The target is the Activator of Hsp90 ATPase-like protein from Ureibacillus acetophenoni.

Target sequence: MGRSIVRFEVFPMNNGSKLIMKEFINQLTDHTPKDLAGWQVCLMHLSNVINDSTIEIPDNEWEKWYEEYKSLVEQYK

Starting binder, the first reference: MEELRYTSRRIRRNSDGEIEVIEITVDLLSEKKRKSMTPEENRKLTLEKLKKVIRLFNPDFGGDKEIEIERFPKSN

Backbone model:
């Protein structure tokens, strides 16, 4: 229903970059951990691109992160 | 089987105690030999690649996500 905002802030480092991803939540829903899992996989793609890596991300990787983020959200409800 | 490493996850709450922001911090380390790039050049490269990755791999949110990309804050 409501639109969610995600913000990426990137900070310089000597041997890479520090990235902060902020998921702004108007309403915590069952979709929240799914969104976080999607972004996690996206950041894995980013890491591969930055390092010129061709490592394929497994098909089940999203589900692994979904369980992780579902647990995280439940812990902090 | 090395997953993307994160340094922290933070939950911020509003004054009513409801979760307002979920903050994920990751270090995007390059252990390859980048040429003598300055920290700012590293940041610009990461921003460039981030924009590309988002365009190519657009995480599925049902189309209702606003995406903001900010560089390291500068003095203006």
């Amino acid at each position: 229903m409501g639109r969610s905002i995600v913000r990426f802030e990137v900070f310089p480092m000597n041997n890479g970059s520090k990235l902060i991803m902020k998921e702004f939540i108007n309403q915590l829903t069952d979709h929240t951990p799914k969104d976080l899992a999607g972004w996690q996989v996206c950041l894995m793609h980013l890491s591969n691109v930055i390092n010129d890596s061709t490592i394929e991300i497994p098909d089940n990787e999203w589900e692994k992160w979904y369980e992780e983020y579902k647990s995280l959200v439940e812990q902090y409800k | 089987m090395e997953e993307l490493r994160y340094t922290s996850r933070r939950i911020r709450r509003n004054s009513d105690g409801e979760i307002e922001v979920i903050e994920i911090t990751v270090d995007l380390l390059s252990e390859k030999k980048r040429k003598s790039m300055t920290p700012e050049e590293n940041r610009k490269l990461t921003l460039e690649k981030l924009k590309k990755v988002i365009r190519l791999f657009n995480p599925d949110f049902g189309g209702d996500k606003e995406i903001e990309i900010e560089r390291f804050p500068k003095s203006n």

Nothing here was measured: all structures and effects on binding are model predictions.

Would Ile22Thr + Pro39Thr + Pro59Lys + Phe72Arg help or hurt binding? Binder Ile22 pairs its backbone with target Glu23 and packs against Ile25 and Leu36. Pro39 and Phe72 meet target Pro12, and Pro59 meets target Trp39.

Prediction: Hurt. Thr22 loses its pairing and packing, and Thr39 and Lys59 find no stable partner. Target Ile25 now pairs with binder Ile19 instead of Glu20, suggesting that the binder's second strand has slipped.

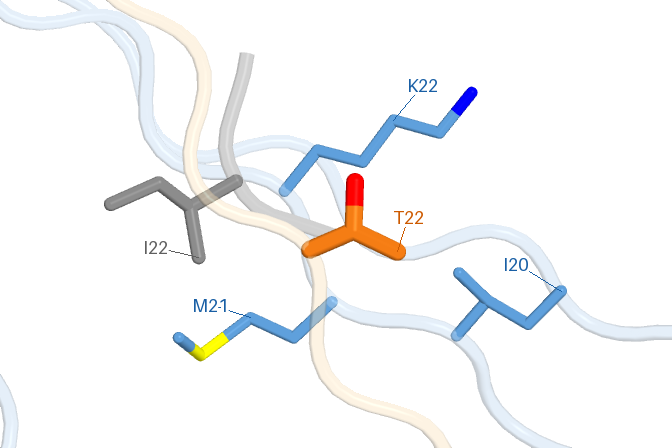
Ile22Thr near target Ile20, Met21 and Lys22, with the old side chain overlaid in gray, the new in orange and target residues in blue. These views use one predicted model apiece and draw its polar contacts as dashes; some don't hold up in repeat predictions, and the text doesn't count them.

With Leu4Tyr + Ile19Leu + Ile67Gln + Glu68Lys, how would the binder fare? Its Ile67 rests on target Val6, Phe8 and Trp39, while Glu68 forms a salt bridge with target Arg7.

Prediction: Likely far worse than the reference. Gln67 only grazes target Val6, and Lys68 loses the bridge and its backbone bond to Val6. A polar group on a hydrophobic patch and a reversed charge may both contribute.

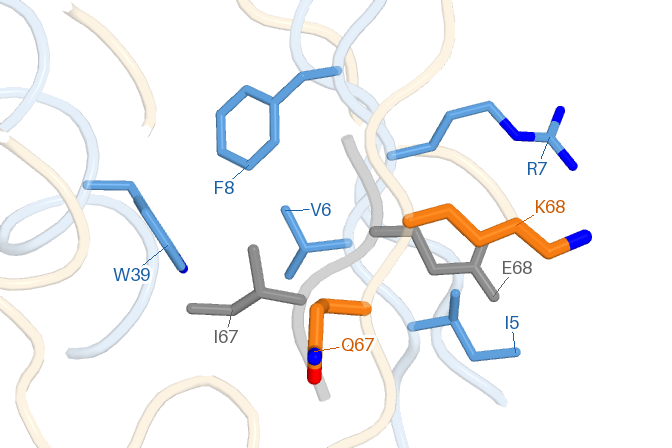
Glu68Lys and Ile67Gln beside target Val6, Arg7, Phe8 and Trp39.

Is Glu20Met + Ile22Arg + Ile24Leu + Ile54Tyr a stronger binder? Glu20, Ile22 and Ile24 pair with the target's strand, and Ile54 packs against target Phe8 and Trp39.

Prediction: No, much weaker. No reliable binding arrangement emerges, so the cause is uncertain. Charged Arg22 and bulky Tyr54 may fit poorly in hydrophobic sites.

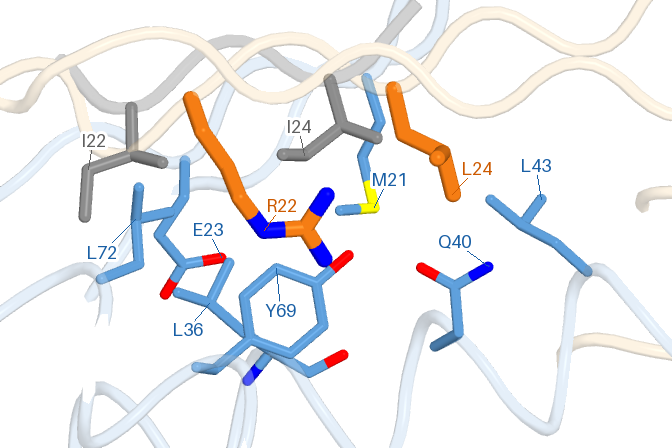
Ile22Arg and Ile24Leu laid onto the reference pose, near target Met21, Glu23, Leu36 and Tyr69.

How does Glu20Ile + Glu23Asp + Leu28Asn + Val53Gln compare in affinity? Binder Glu23 forms a salt bridge with target Lys22, Leu28 packs against target Leu19, Leu46 and Ile50, and Val53 lies along the target's Cys42–Val49 stretch.

Prediction: It falls short of the reference. Ile20 adds packing on target Ile25, Gln27 and Leu28, but the bridge disappears, Asn28 keeps only its backbone bond, and Gln53 retains just target Leu46. Lost hydrophobic cover probably outweighs the gain.

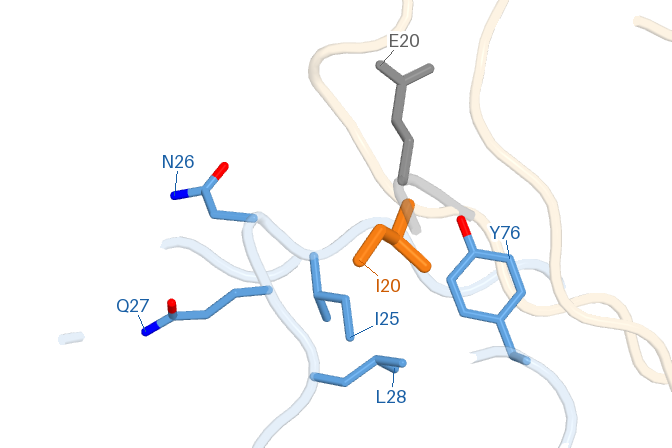
Glu20Ile beside target Ile25, Gln27 and Leu28.

What happens to binding with Asn42Tyr + Phe57Asn + Pro59Tyr + Lys65Tyr? Binder Asn42 hydrogen-bonds to the backbone of target Met13 and Asn14, Phe57 touches target His45, and Lys65 forms salt bridges with target Glu23 and Asp35.

Prediction: It weakens. Tyr65 trades the bridges for hydrogen bonds and reaches target Trp39, but Tyr42 loses its hydrogen bonds and Tyr59 has no lasting contact. The added rings apparently cannot repay these losses.

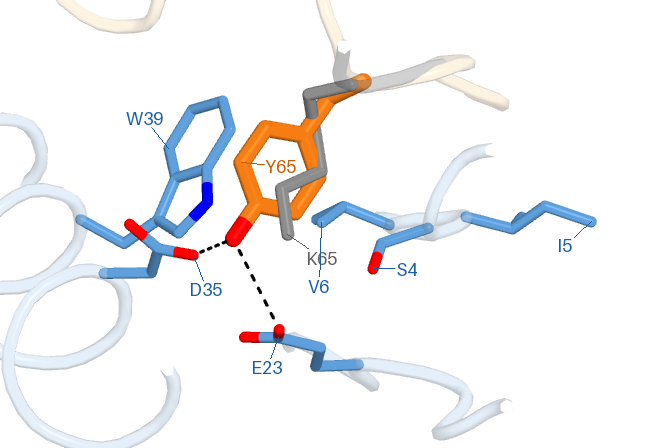
Lys65Tyr beside target Glu23, Asp35 and Trp39.

Would Glu3Gln + Leu28Ala + Lys32Ser + Phe61Tyr help or hurt? Binder Leu28 covers target Leu19, Leu46 and Ile50, and Phe61 lies against target Asp35 and Trp39.

Prediction: Hurt badly. Ala28 touches only target Ser17, and Tyr61 moves to target His31. As with asparagine at 28, uncovering the hydrophobic pocket is a plausible cost.

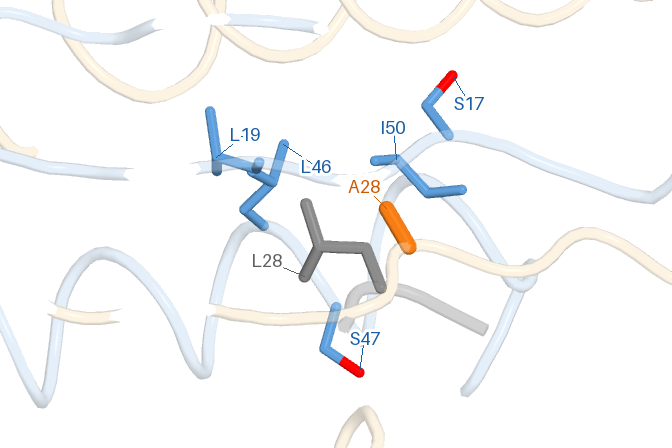
Leu28Ala with target Ser17, Leu19, Leu46 and Ile50.

Were the binder to carry Ile22Ala + Arg43Ala, how would it fare? Ile22 touches target Ile25 and Leu36, while Arg43 lies across target Val10, Phe11 and Pro12.

Prediction: Likely worse than the reference. Ala22 keeps its backbone pairing but loses packing on target Ile25, and Ala43 reaches only target Pro12. Either truncation could be responsible.

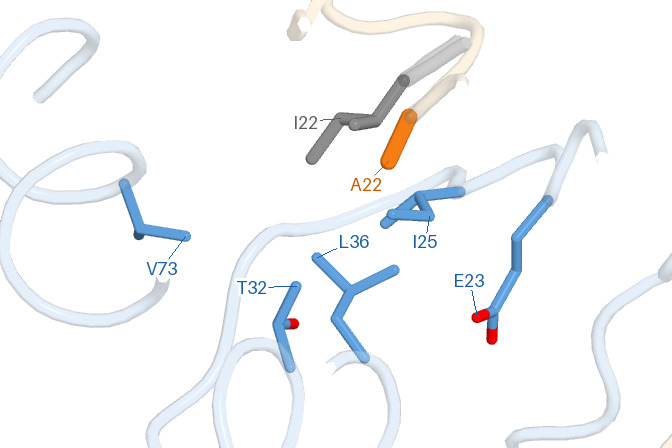
Ile22Ala near target Glu23, Ile25 and Leu36.

Does Glu23Tyr + Phe57His + Glu66Asp + Arg71Trp make a stronger binder? Binder Glu23 and Glu66 form salt bridges with target Lys22 and Arg3, respectively.

Prediction: No, weaker. Asp66 keeps its bridge, but the pose shifts. Tyr23 takes up target Met21 and Tyr69, the partners of binder Ile24, and also reaches target Leu36 and Leu43. The ring may gain these contacts by pulling the strand out of register.

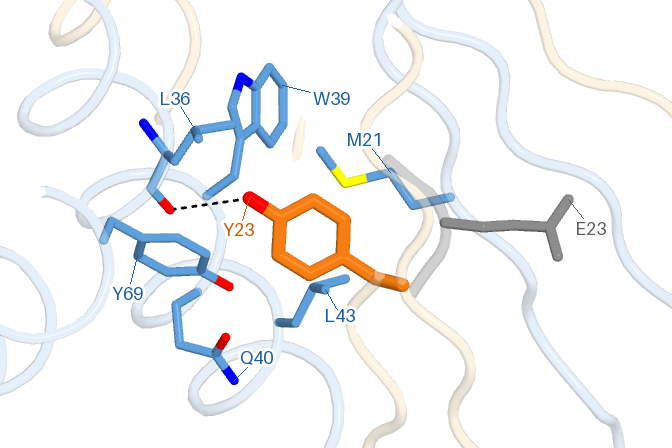
Glu23Tyr among target Met21, Leu36, Leu43 and Tyr69, with the old binder overlaid on the new pose.

How does the affinity of Asn42Arg + Ile67Phe compare? Binder Asn42 bonds to the target's Met13–Asn14 backbone, and Ile67 sits against target Val6, Phe8 and Trp39.

Prediction: It falls far short of the reference. The complex cannot be placed with confidence. Both replacements are larger, so crowding is possible, but no contacts confirm it.

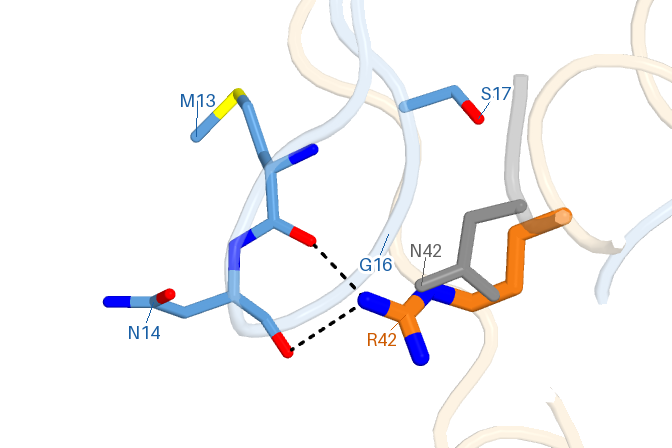
Asn42Arg near target Met13, Asn14, Gly16 and Ser17.

What happens to binding with Glu3Ala + Thr7Val + Val21Tyr + Leu29Met? Binder Glu3 forms a salt bridge with target Lys64, Val21 touches target Lys22 and Phe24, and Leu29 bonds through its backbone to target Asn51.

Prediction: It stays roughly unchanged, and the reference is kept. Ala3 loses the bridge but gains a backbone bond to target Ser47. Tyr21 and Met29 preserve the old contacts, suggesting these sites have room for larger side chains.

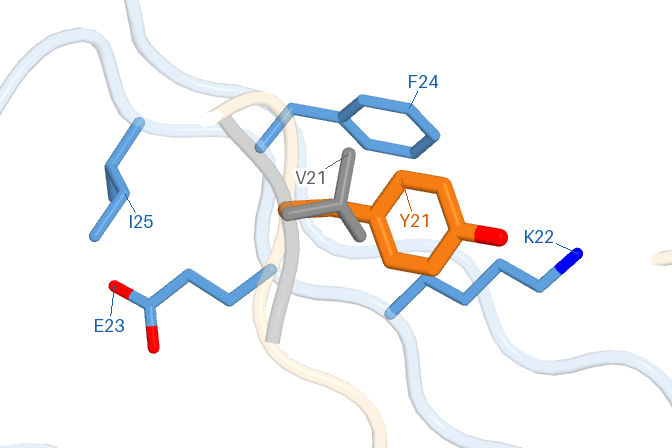
Val21Tyr beside target Lys22 and Phe24.

Would Leu28Tyr + Glu31Lys + Arg43Ala + Ile54Val help or hurt? Binder Leu28 occupies the target's Leu19, Leu46 and Ile50 pocket, and Glu31 grazes target Asn51. Arg43 covers target Val10 through Pro12, and Ile54 meets target Phe8 and Trp39.

Prediction: Help, and this variant becomes the reference. Tyr28 keeps the pocket contacts, adds target Ser47 and hydrogen-bonds to the backbone of target Leu43. Lys31 packs against target Asn51, Val54 keeps its partners, and Ala43 again touches only target Pro12. Tyrosine's ring and hydroxyl plausibly suit the pocket, though no single mutation can be credited.

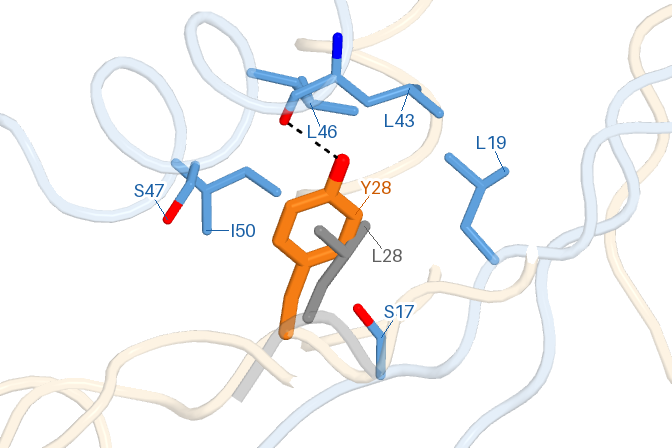
Leu28Tyr among target Leu19, Leu43, Leu46, Ser47 and Ile50.

With Glu23Asp + Glu40Arg + Lys49Phe + Phe57Gln, how would the binder fare? Its Glu23 rests on target Lys22, Lys49 on target Val49 and Ile50, and Phe57 on target Cys42 and His45.

Prediction: Likely far worse than the reference. Phe49 finds no new partners, and Gln57 loses target His45. Asp23 pairs with target Met21 and binder Val21 with target Glu23, so another strand slip is a likely cost.

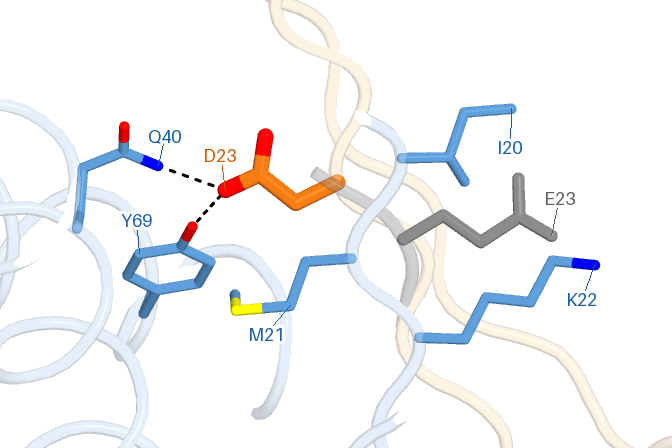
Glu23Asp near target Met21, Lys22 and Tyr69.

Is Arg13Ile + Ile22Tyr + Glu23Phe + Ile67Leu a stronger binder? Arg13 touches target Tyr76, binder Ile22 pairs with target Glu23, binder Glu23 meets target Lys22, and Ile67 meets target Phe8 and Trp39.

Prediction: No, much weaker. Phe23 packs among target Met21, Leu36, Trp39 and Tyr69, but Tyr22 loses its pairing, Ile13 disengages and Leu67 leaves target Trp39. Extensive packing again seems unable to offset a displaced strand.

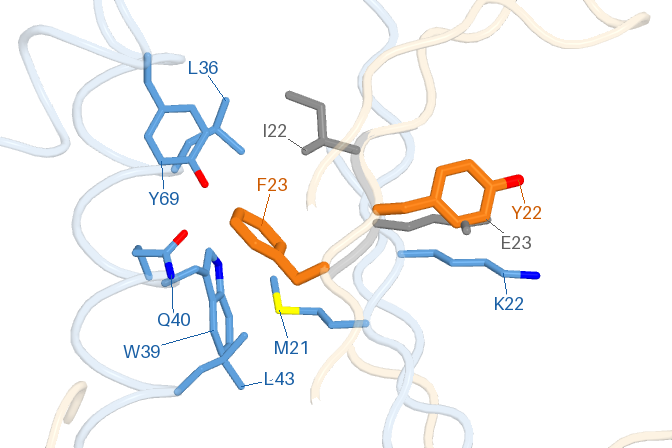
Glu23Phe and Ile22Tyr near target Met21, Lys22, Leu36 and Trp39, with the old binder overlaid on the new pose.

How does Glu3Tyr + Ala43Leu compare in affinity? Binder Glu3 has no stable contact in this reference, and Ala43 touches target Pro12.

Prediction: It outperforms the reference and replaces it. Tyr3 packs against target Asn51 and Ile55 and bonds through its backbone to Ser47, while binder Met1 settles onto target Met44 and Ile55. Leu43 recovers target Val10 and Phe11, which the original arginine reached. Both mutations cover hydrophobic surface, so either may account for the gain.

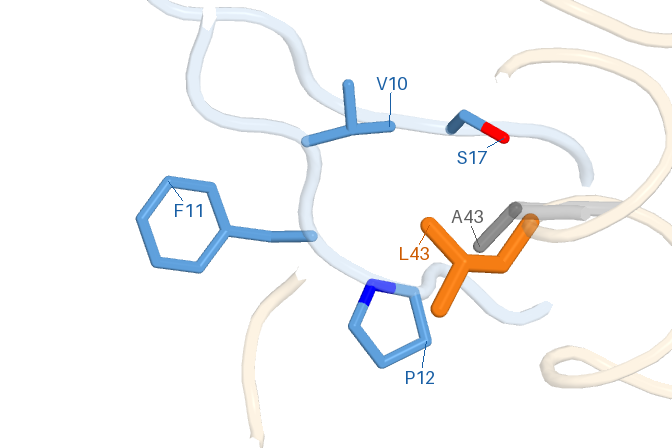
Ala43Leu against target Val10, Phe11 and Pro12.

What happens to binding with Ile22Val + Glu23Tyr + Leu45Phe + Pro73Gly? Binder Ile22 pairs with target Glu23, binder Glu23 touches target Lys22, Leu45 meets target Ile50, and Pro73 meets target Pro12.

Prediction: It weakens sharply. The pose shifts, Tyr23 pairs with target Met21, Val22 loses its pairing, and Gly73 disengages. Binder Met1 also loses contacts. An aromatic residue at 23 again appears to disturb the register.

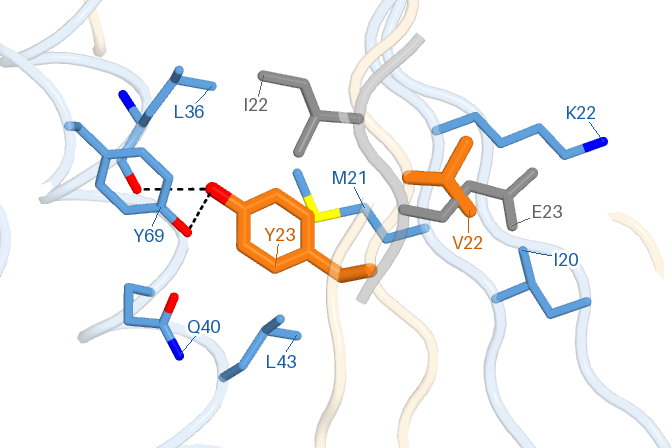
Glu23Tyr and Ile22Val near target Met21, Lys22, Leu36 and Tyr69, with the old binder overlaid on the new pose.

Would Arg9Lys + Ile11Pro + Leu29Lys + Ser30Ala help or hurt? Binder Arg9 forms a salt bridge with target Glu68, Ile11 packs against target Leu72 and Tyr76, and the backbones of Leu29 and Ser30 bond to target Asn51 and Asn15, respectively.

Prediction: Hurt. Ala30 keeps its contacts, but Lys9 loses the bridge, Pro11 its packing and Lys29 its hydrogen bond. Proline, lacking a backbone NH, may also disrupt the binder's first strand.

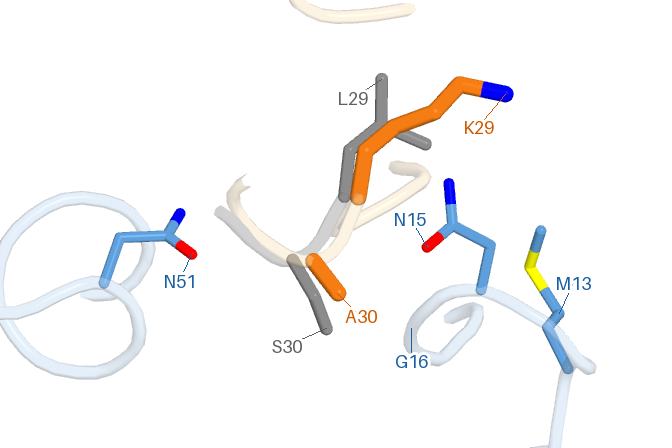
Ser30Ala and Leu29Lys near target Asn15, Gly16 and Asn51.

The best predicted design comes from the Glu3Tyr + Ala43Leu step and differs from the start by Glu3Tyr + Leu28Tyr + Glu31Lys + Arg43Leu + Ile54Val.

Final binder: MEYLRYTSRRIRRNSDGEIEVIEITVDYLSKKKRKSMTPEENLKLTLEKLKKVVRLFNPDFGGDKEIEIERFPKSN

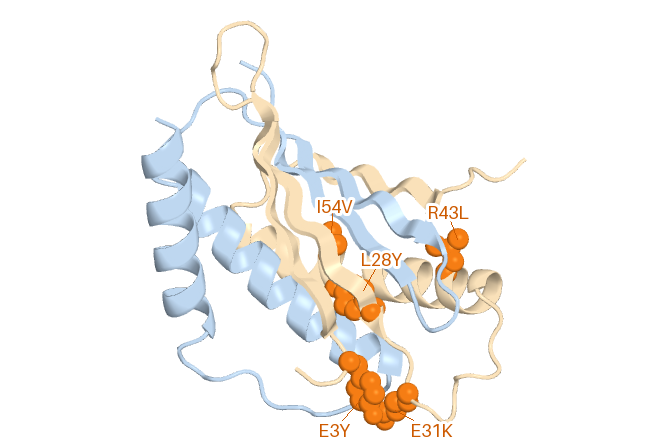
The final complex, with the target in pale blue, the binder in pale orange and side chains changed from the start as orange spheres.

The predictions favor a binder that pairs with both edges of the target's sheet: binder positions 20–28 along target Ser17–Ile25, and 66–72 along target Ser4–Val10. Around that frame they favor hydrophobic side chains: isoleucine at 22 and 67, valine or isoleucine at 54 against target Phe8 and Trp39, and leucine at 43 over target Val10–Pro12. Tyrosine appears to suit 28, in the target's Leu19, Leu46 and Ile50 pocket, and 3, beside target Ile55. Polar residues worth keeping are binder Asn42 by the target's Met13–Ser17 turn, and Arg9, Lys65 and Glu68 opposite complementary charges.

The predictions disfavor small or polar residues at 22 and 28, bulky ones at 42, and proline at 11. Every replacement of binder Glu23 comes in a design predicted to bind more weakly, usually with a slipped strand. Because mutations come in groups, these preferences are inferences, but new contacts seem to pay only when the strand pairing survives.